The target is a carrier domain-containing protein from Streptomyces filamentosus, and the sequence used here may be a single domain of it.

Target sequence: MTPSPRSATAAPTQEEATALVAGLLARLLELSPQDVDPGIPVSAYGIDSATSTLLAHEIEDACGIAVDLELLLGGPTVAEIAAEVTAGSRPARP

The binder is a nanobody of 122 residues, numbered sequentially along its chain rather than by an antibody scheme.

Starting nanobody: QVQLQESGGGLVQAGGSLRLSCAASGNLSSFDTVGWYRQAPGKEREFVAGIILGVFRNYADSVKGRFTISRDNAKNTVYLQMNSLKPEDTAVYYCAVSNSVRVRDPSAADYWGQGTQVTVSS

Structure prediction before any mutation:
């Protein structure tokens, strides 16, 4: 059974957030989204602090969620970044 | 280059529903974003809903839980299902596409439709 589409409520699914973050990272690295494995650390792609800053900005541009740059600098997986997007999608930033 | 044409607007009583359509002449998948925006009398155009990179749906807080954006790639058409309509939803609704992921900023849009009027009576 395929999970029902989530309602049109505020929170995106983990799957949607993962696809977004993977797509944004792929754009920054000039890769196809299919070349991004959500389960490996983003550091495996050679991402540096400048690219991490750009990714944080693109996430905020796309969805209005501010992602902690300290998290991104710690070398998280795409899935872990997506979890922050999902968790932060409740009330808009002040 | 793309031409966008909205349809499905009209007059509806509060609590009612409408489904807007935006047919595109070009391939919607070639843009980073497609979205719906609205402009009420005396107000600036504001973001309503968007699809980013074909995978992520985002909504303005004022419409969350009531509106649903969707896309039919075979028909090259994007939709806005509007439920539980309120008088404050009265506006001209526009679809737009962009090669930017800044979907929430109307100034980032590259091509606009002509708009369709939605009027919600009390």
């Amino acid at each position: 059974m395929t999970p029902s589409p989530r309602s049109a409520t505020a929170a995106p699914t983990q799957e949607e957030a993962t696809a977004l973050v993977a797509g944004l990272l792929a754009r920054l690295l000039e890769l196809s989204p299919q070349d991004v494995d959500p389960g490996i650390p983003v550091s495996a792609y050679g991402i540096d602090s400048a690219t991490s800053t750009l990714l944080a900005h693109e996430i905020e541009d796309a969805c209005g969620i501010a992602v902690d740059l300290e998290l991104l600098l710690g070398g998280p997986t795409v899935a872990e970044i997506a979890a922050e997007v999902t968790a932060g999608s409740r009330p808009a930033r002040p | 280059q793309v031409q966008l044409q909205e349809s499905g607007g009209g007059l509806v009583q509060a609590g009612g529903s409408l489904r807007l359509s935006c047919a595109a002449s070009g391939n919607l998948s070639s843009f980073d974003t497609v979205g719906w925006y609205r402009q009420a009398p005396g107000k600036e155009r504001e973001f309503v809903a968007g699809i980013i990179l074909g995978v992520f749906r985002n909504y303005a807080d004022s419409v969350k839980g009531r509106f649903t954006i969707s896309r039919d790639n075979a028909k090259n058409t994007v939709y806005l299902q509007m439920n539980s309509l309120k008088p404050e939803d009265t506006a001209v609704y526009y679809c737009a596409v962009s090669n930017s992921v800044r979907v929430r900023d109307p100034s980032a849009a590259d091509y606009w439709g002509q708009g369709t009027q939605v009027t919600v009576s009390s």

The site is mostly helical, bringing together the target's Glu16 to Arg27 stretch and the residues around Ala62, with loops at the edges. All structures and outcomes here are computed rather than measured, with each swap's effect inferred from a predicted complex. Every variant is built on and compared with the current lead, initially the starting nanobody.

## Variant 1: Asp32Gly

The Asp32Gly variant's affinity for the target is estimated to be far lower than the current lead's. Asp32, in CDR1, forms a salt bridge with the target's Arg27. Glycine removes that charge pair and loosens the backbone, and no reliable complex emerges. In this background, the bridge may help hold the binder in place.

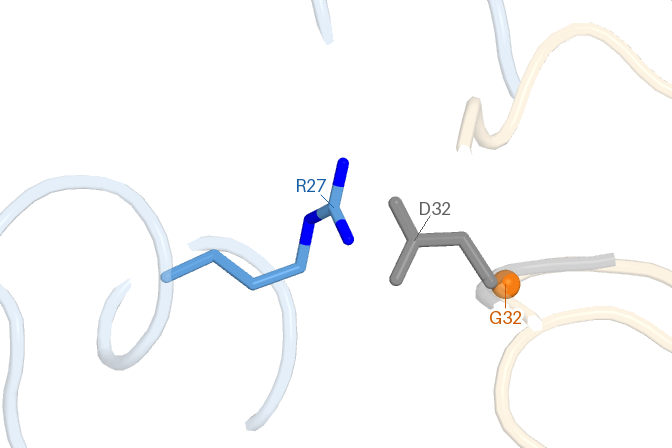
Asp32Gly beside the target's Arg27, with the old side chain in gray, the new in orange and target residues in blue. Dashes in these pictures mark polar contacts in a single prediction; some don't hold up in repeat predictions, and the text doesn't count them.

## Variant 2: Leu53Val/Val55Tyr

Should Leu53Val/Val55Tyr be made, recognition of the target is predicted to deteriorate sharply. In CDR2, Leu53 lies against the target's Gly23, Leu24 and Arg27, and Val55 against Ala19. The variant has no dependable placement. Valine may fall short of the helix, or tyrosine may crowd it, but the two effects cannot be separated.

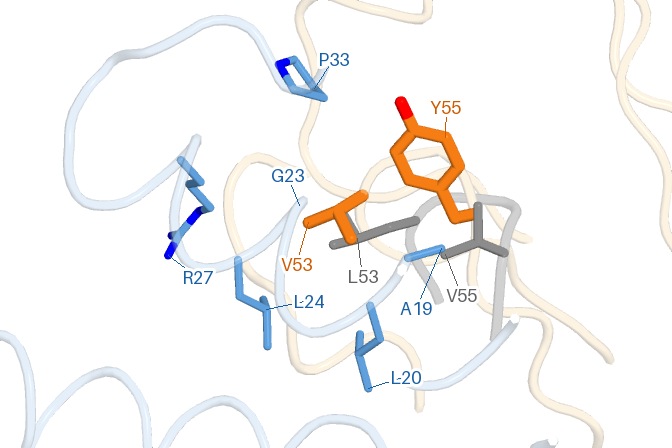
Leu53Val/Val55Tyr near the target's Ala19, Leu20, Gly23, Leu24 and Arg27.

## Variant 3: Asp32Trp/Asn58Leu

With Asp32Trp/Asn58Leu, the modelled binder appears to bind much less tightly. Tryptophan cannot reproduce the salt bridge to the target's Arg27, and leucine's side chain has no polar group to take over the hydrogen bond from Asn58, in CDR2, to the target's Ala62 backbone. Either loss could explain why the binder no longer docks convincingly.

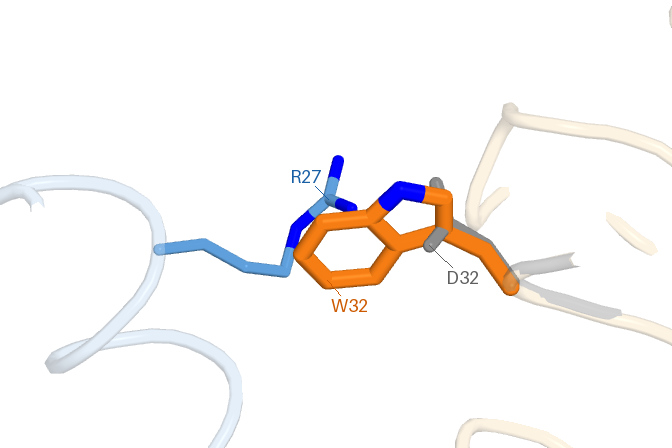
Asp32Trp near the target's Arg27, with the variant overlaid on the earlier design's pose.

## Variant 4: Phe56Glu

The Phe56Glu variant's affinity is estimated to be far below the current lead's. Phe56, in CDR2, nestles among the target's Pro12, Glu16, Ala17, Leu20 and Cys63, and with glutamate the binding mode becomes uncertain. Burying a charge in this largely nonpolar pocket is probably costly, especially beside the acidic Glu16.

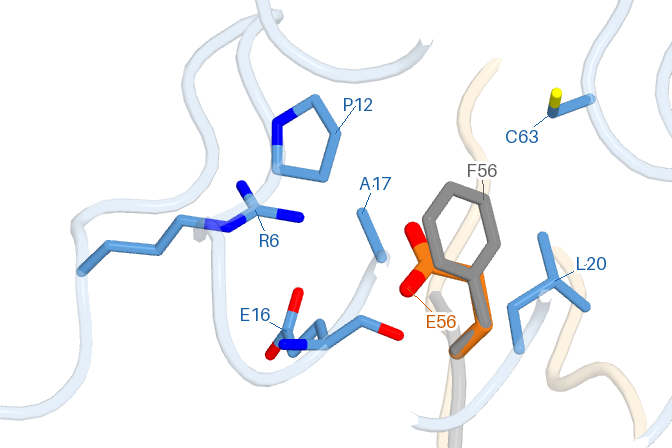
Phe56Glu overlaid on the earlier design's pose, among the target's Pro12, Glu16, Ala17, Leu20 and Cys63.

## Variant 5: Phe56Ile

Should Phe56Ile be made, recognition is expected to deteriorate greatly. Isoleucine keeps the position nonpolar, yet no trustworthy complex is found. Hydrophobicity alone seems insufficient: a short, branched side chain probably cannot span the target's pocket from Pro12 to Cys63 as the flat ring does.

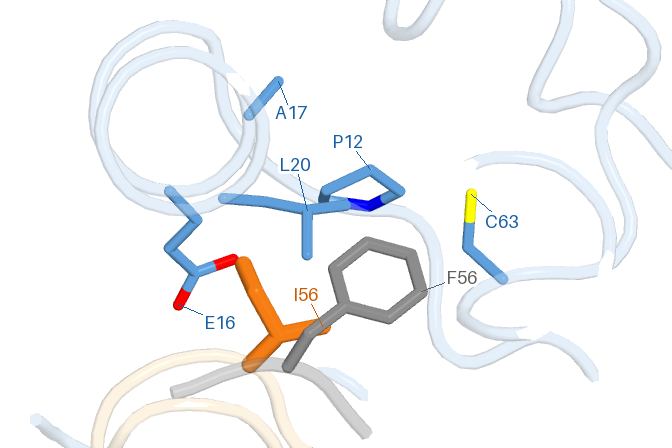
Phe56Ile with the target's Pro12, Glu16, Ala17, Leu20 and Cys63.

## Variant 6: Asp32Lys/Arg104Ile

With Asp32Lys/Arg104Ile, the binder appears in the prediction to bind far less tightly. Lysine puts a positive charge where aspartate paired with the target's Arg27, while isoleucine replaces a CDR3 arginine that only grazes the target's Cys63 and Gly64. The variant finds no clear position. Charge repulsion is a plausible cause, though neither swap is isolated.

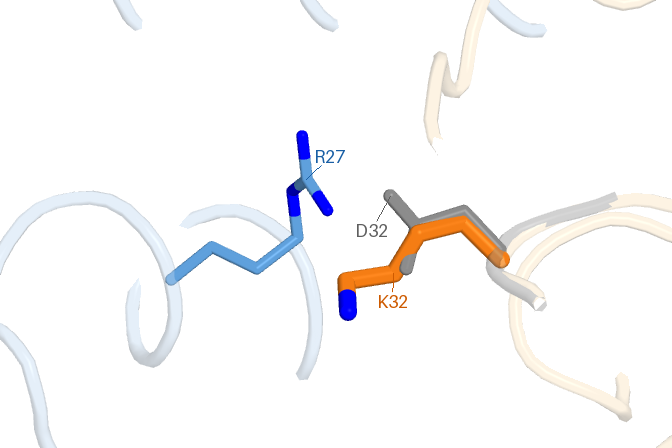
Asp32Lys near the target's Arg27, superposed on the earlier design's pose.

## Variant 7: Asn58Lys

The Asn58Lys variant's affinity is estimated to be much lower than the current lead's. Asparagine hydrogen-bonds to the backbone of the target's Ala62, and without it the docking is unreliable. Lysine can also donate hydrogen bonds, but its long, charged side chain probably suits this close contact less well than a compact amide.

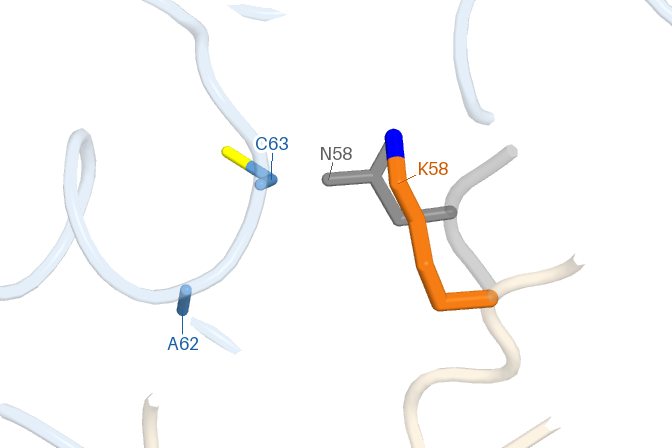
Asn58Lys beside the target's Ala62 and Cys63.

## Variant 8: Phe56Asn

Should Phe56Asn be made, recognition is predicted to fall steeply. A small polar amide replaces the ring that lay against the target's Leu20 and its neighbors, and the complex is left unresolved. With charged, aliphatic and neutral polar replacements all faring poorly, the pocket seems to need a large aromatic surface.

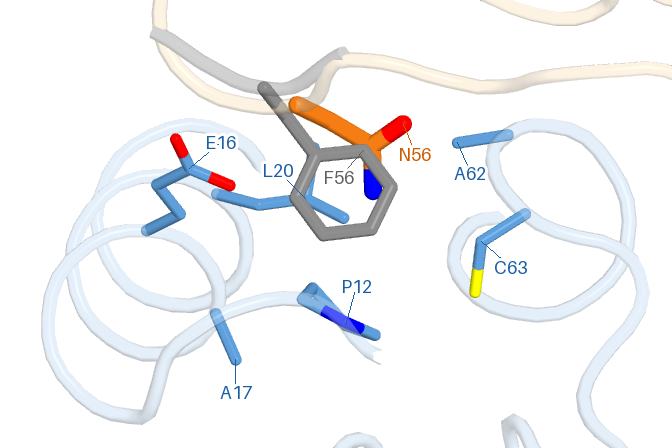
Phe56Asn laid onto the earlier design's pose, near the target's Pro12, Glu16, Ala17, Leu20 and Cys63.

## Variant 9: Ile52Val/Leu53Gly

With Ile52Val/Leu53Gly, the modelled binder appears to bind much more weakly. Ile52, in CDR2, touches the target's Leu20, and valine trims it by one carbon. Glycine removes the whole side chain that covered the target's Gly23, Leu24 and Arg27. No credible arrangement remains. The glycine is the more drastic change and the likelier cause, but this pair cannot establish that.

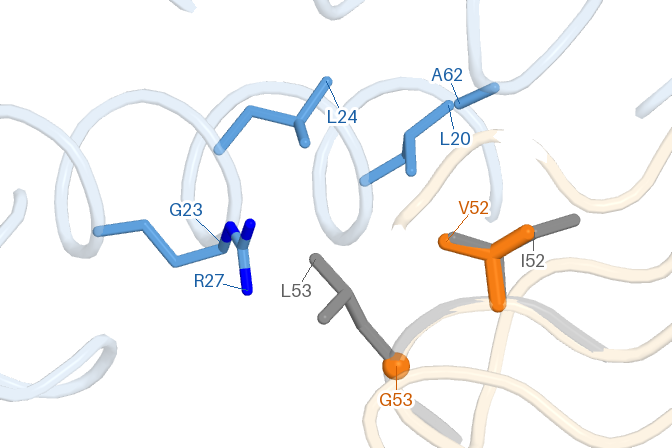
Ile52Val/Leu53Gly overlaid on the earlier design's pose, with the target's Leu20, Gly23, Leu24, Arg27 and Ala62.

## Variant 10: Arg104Phe

The Arg104Phe variant's affinity is estimated to be higher than the current lead's. Where arginine only brushed the target's Cys63 and Gly64, phenylalanine rests firmly against both. Glycine leaves the target's backbone exposed, which probably suits a flat ring better than a flexible, charged chain. This variant becomes the current lead.

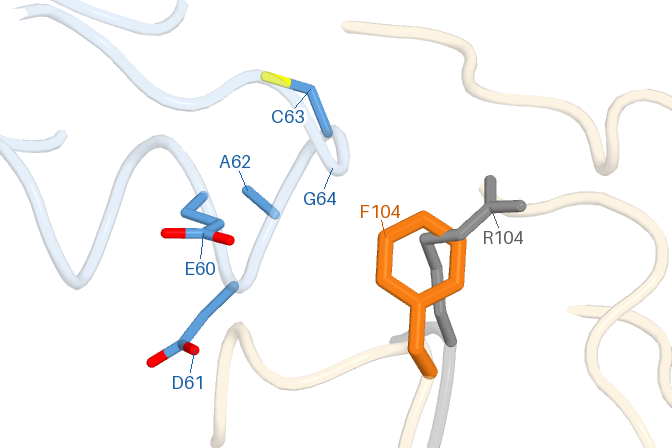
Arg104Phe beside the target's Glu60 to Gly64 segment.

## Variant 11: Phe56Trp

Should Phe56Trp be made, recognition is expected to continue essentially unaltered. Tryptophan meets the same target residues as phenylalanine does in this lead: Pro12, Glu16, Ala17, Leu20, Cys63 and Val85. Nearby, the binder's Val55 gains contact with the target's Leu20 as Ile52 loses it, and Val101 in CDR3 reaches the target's Arg27. The pocket seems to accept either ring, and the lead keeps Phe56.

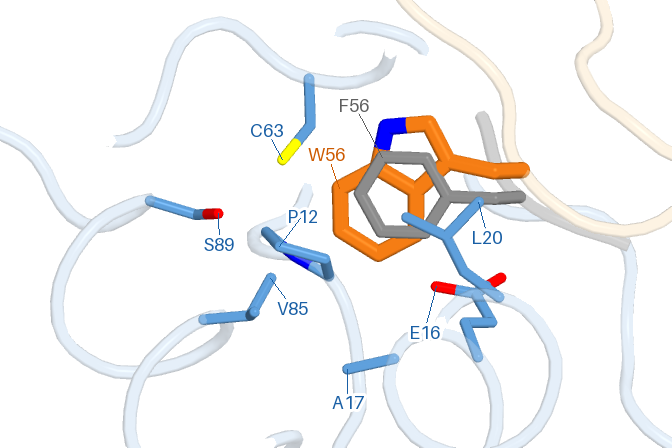
Phe56Trp among the target's Pro12, Glu16, Ala17, Leu20, Cys63 and Val85.

## Variant 12: Phe56Ile/Arg102His

With Phe56Ile/Arg102His, the binder appears in the model to bind far less tightly. The pocket loses its ring, histidine replaces the CDR3 arginine that lies against the target's Asp61, and the binder's placement becomes doubtful. Phe56Ile alone was very damaging in the starting design and could account for this, leaving histidine's share unknown.

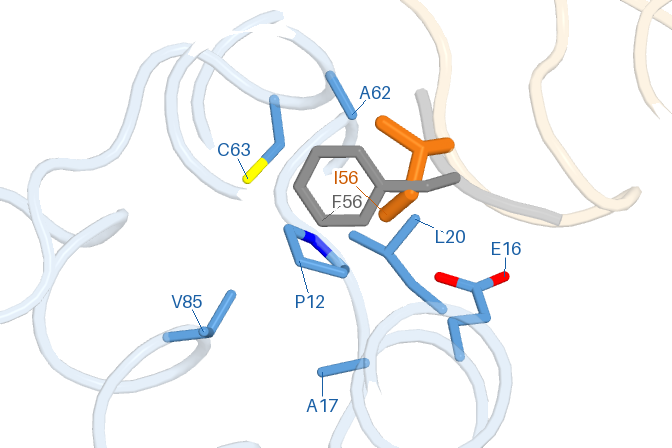
Phe56Ile near the target's Pro12, Glu16, Ala17, Leu20, Cys63 and Val85.

## Variant 13: Arg57Gln

The Arg57Gln variant's affinity is estimated to be close to the current lead's. Arg57, in CDR2, forms a salt bridge with the target's Glu16, whereas glutamine makes no lasting contact. The bridge seems to contribute little, perhaps because water competes for both charges. The swap is not carried forward.

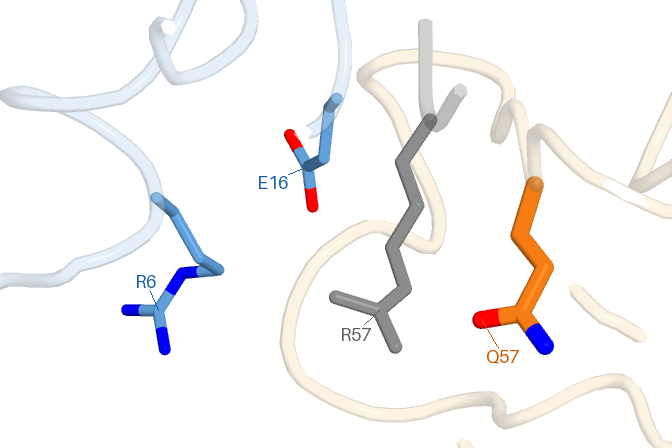
Arg57Gln near the target's Arg6 and Glu16.

## Variant 14: Arg102His

Should Arg102His be made alone, recognition is predicted to deteriorate. Both side chains lie against the target's Asp61, so the contacts do not explain the drop. Arginine's reach and positive charge may suit this acidic residue better than a shorter, mostly neutral ring. The lead keeps Arg102.

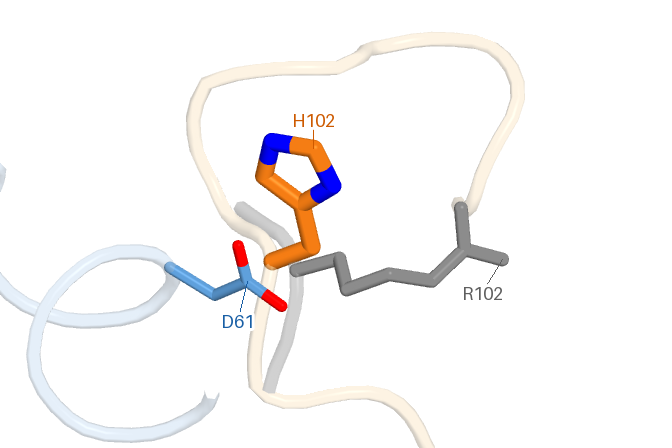
Arg102His beside the target's Asp61.

## Variant 15: Leu53Trp/Asn58Ala

With Leu53Trp/Asn58Ala, the modelled binder appears to bind much less tightly. Tryptophan adds considerable bulk where leucine fits over the target's Gly23, Leu24 and Arg27, and alanine lacks the amide that reached the target's Ala62 backbone. The complex is poorly defined, and crowding, the missing hydrogen bond or both could be responsible.

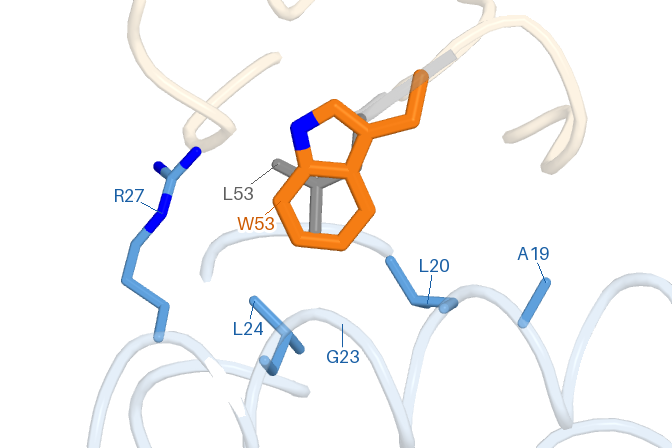
Leu53Trp near the target's Ala19, Leu20, Gly23, Leu24 and Arg27.

## Variant 16: Ile52Val

The Ile52Val variant's affinity is estimated to exceed the current lead's. Valine keeps the contact with the target's Leu20 and adds one with Ala62, while the binder's Val55 also reaches Leu20. The smaller side chain may let CDR2 settle closer, which points further to Leu53Gly as the trouble in variant 9. The current lead now carries Ile52Val/Arg104Phe.

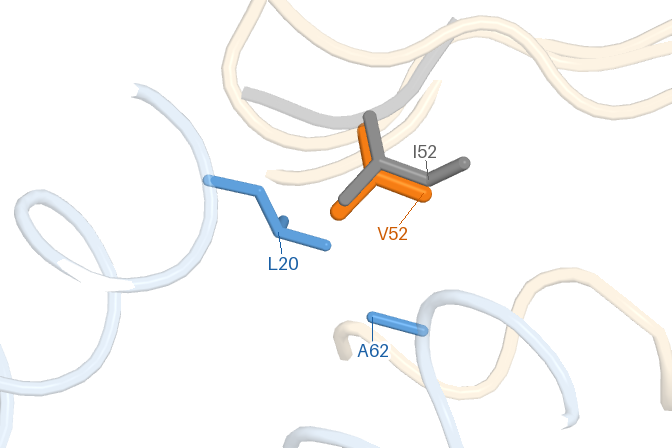
Ile52Val with the target's Leu20 and Ala62.

## Variant 17: Asp32Gly/Phe56Trp

Should Asp32Gly/Phe56Trp be made, recognition is predicted to improve. Gly32 gives up the salt bridge and has no persistent target contact, but the target's Arg27 now hydrogen-bonds with the backbone of the binder's Asn99 and touches Val101, both in CDR3. Trp56 retains the pocket contacts and adds the target's Val85, which phenylalanine misses in this lead. The binder's Arg57 loses its bridge to the target's Glu16.

On earlier leads, Asp32Gly alone was very damaging and Phe56Trp alone was neutral, so the gain seems to depend on the combination or the background, and neither swap can take the credit. New partners for Arg27 may make the aspartate dispensable. Both swaps join the current lead.

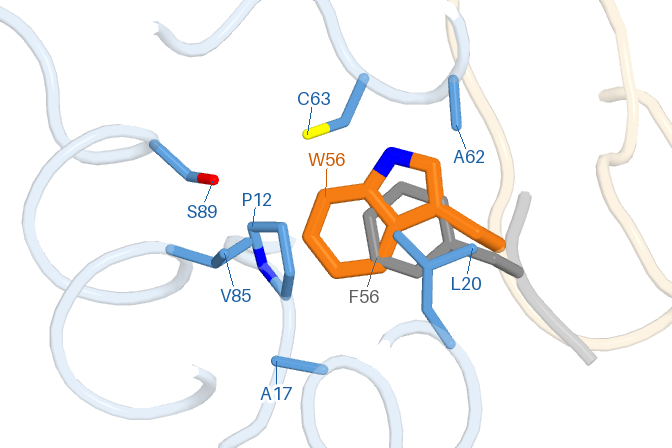
Phe56Trp among the target's Pro12, Ala17, Leu20, Ala62, Cys63 and Val85.

## Variant 18: Arg102Tyr

With Arg102Tyr, the binder appears in the prediction to bind far more weakly. Arginine lay against the target's Asp61, and tyrosine yields no convincing complex. As with histidine, a ring seems a poor substitute for a long, positive side chain here, and tyrosine's greater bulk may add to the cost.

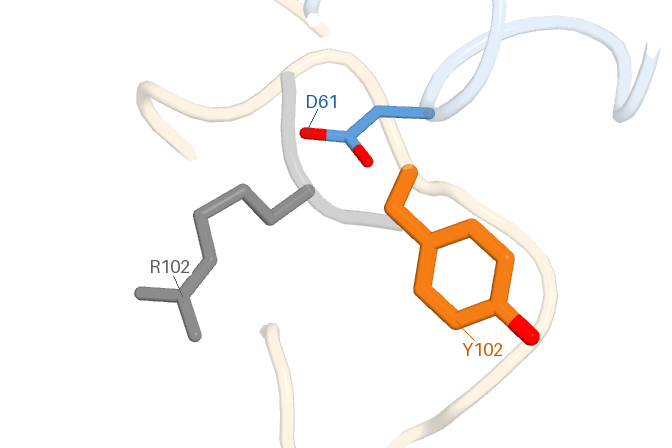
Arg102Tyr beside the target's Asp61.

## Variant 19: Phe104Pro

The Phe104Pro variant's affinity is estimated to be far below the current lead's. Phe104 covers the target's Asp61, Cys63 and Gly64 in this lead, while proline holds no consistent contact. Losing the ring's surface probably matters, and proline's constrained backbone may also reshape CDR3. The lead keeps Phe104.

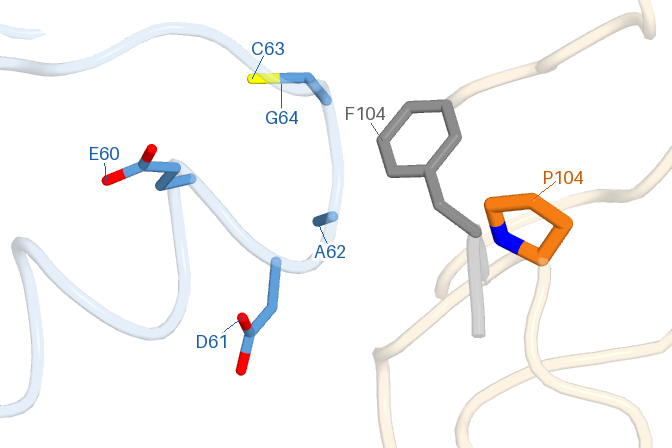
Phe104Pro beside the target's Glu60 to Gly64 segment.

## The final design

The best design overall is variant 17, which carries Asp32Gly/Ile52Val/Phe56Trp/Arg104Phe. It is predicted to bind far better than the starting nanobody, with a confidently modelled interface.

Final nanobody: QVQLQESGGGLVQAGGSLRLSCAASGNLSSFGTVGWYRQAPGKEREFVAGIVLGVWRNYADSVKGRFTISRDNAKNTVYLQMNSLKPEDTAVYYCAVSNSVRVFDPSAADYWGQGTQVTVSS

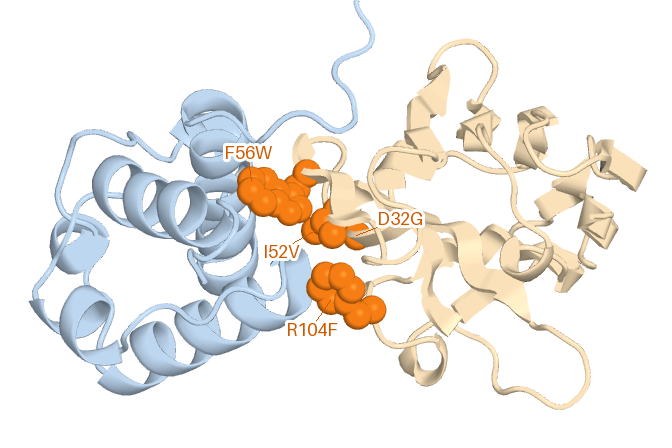
The whole final complex, with the target in pale blue, the binder in pale orange and side chains that differ from the start as orange spheres.

## What this target wants

The predictions favor a largely nonpolar interface carried by CDR2 and CDR3. Binder position 56 needs phenylalanine or tryptophan for the target's pocket around Pro12, Ala17, Leu20 and Cys63. Phenylalanine at 104 suits the target's Cys63 and Gly64, and valine at 52 fits against Leu20 and Ala62. Leu53 and Val55 are worth keeping along the target's helix, although they were changed only in paired swaps. The binder's Val101 and framework Thr68, which touches the target's Ala8, also contribute contacts but remain untested.

Among polar residues, the predictions favor the binder's Asn58 at the target's Ala62 backbone and Arg102 beside Asp61. The salt bridge to the target's Glu16 looks expendable. The target's Arg27 seems to need a partner, either the binder's Asp32 or, in the final design, the Asn99 backbone together with Val101.

The predictions disfavor nonaromatic residues at binder position 56, lysine at 58, histidine or tyrosine at 102, proline at 104, and removing Asp32 when nothing takes over its hold on the target's Arg27.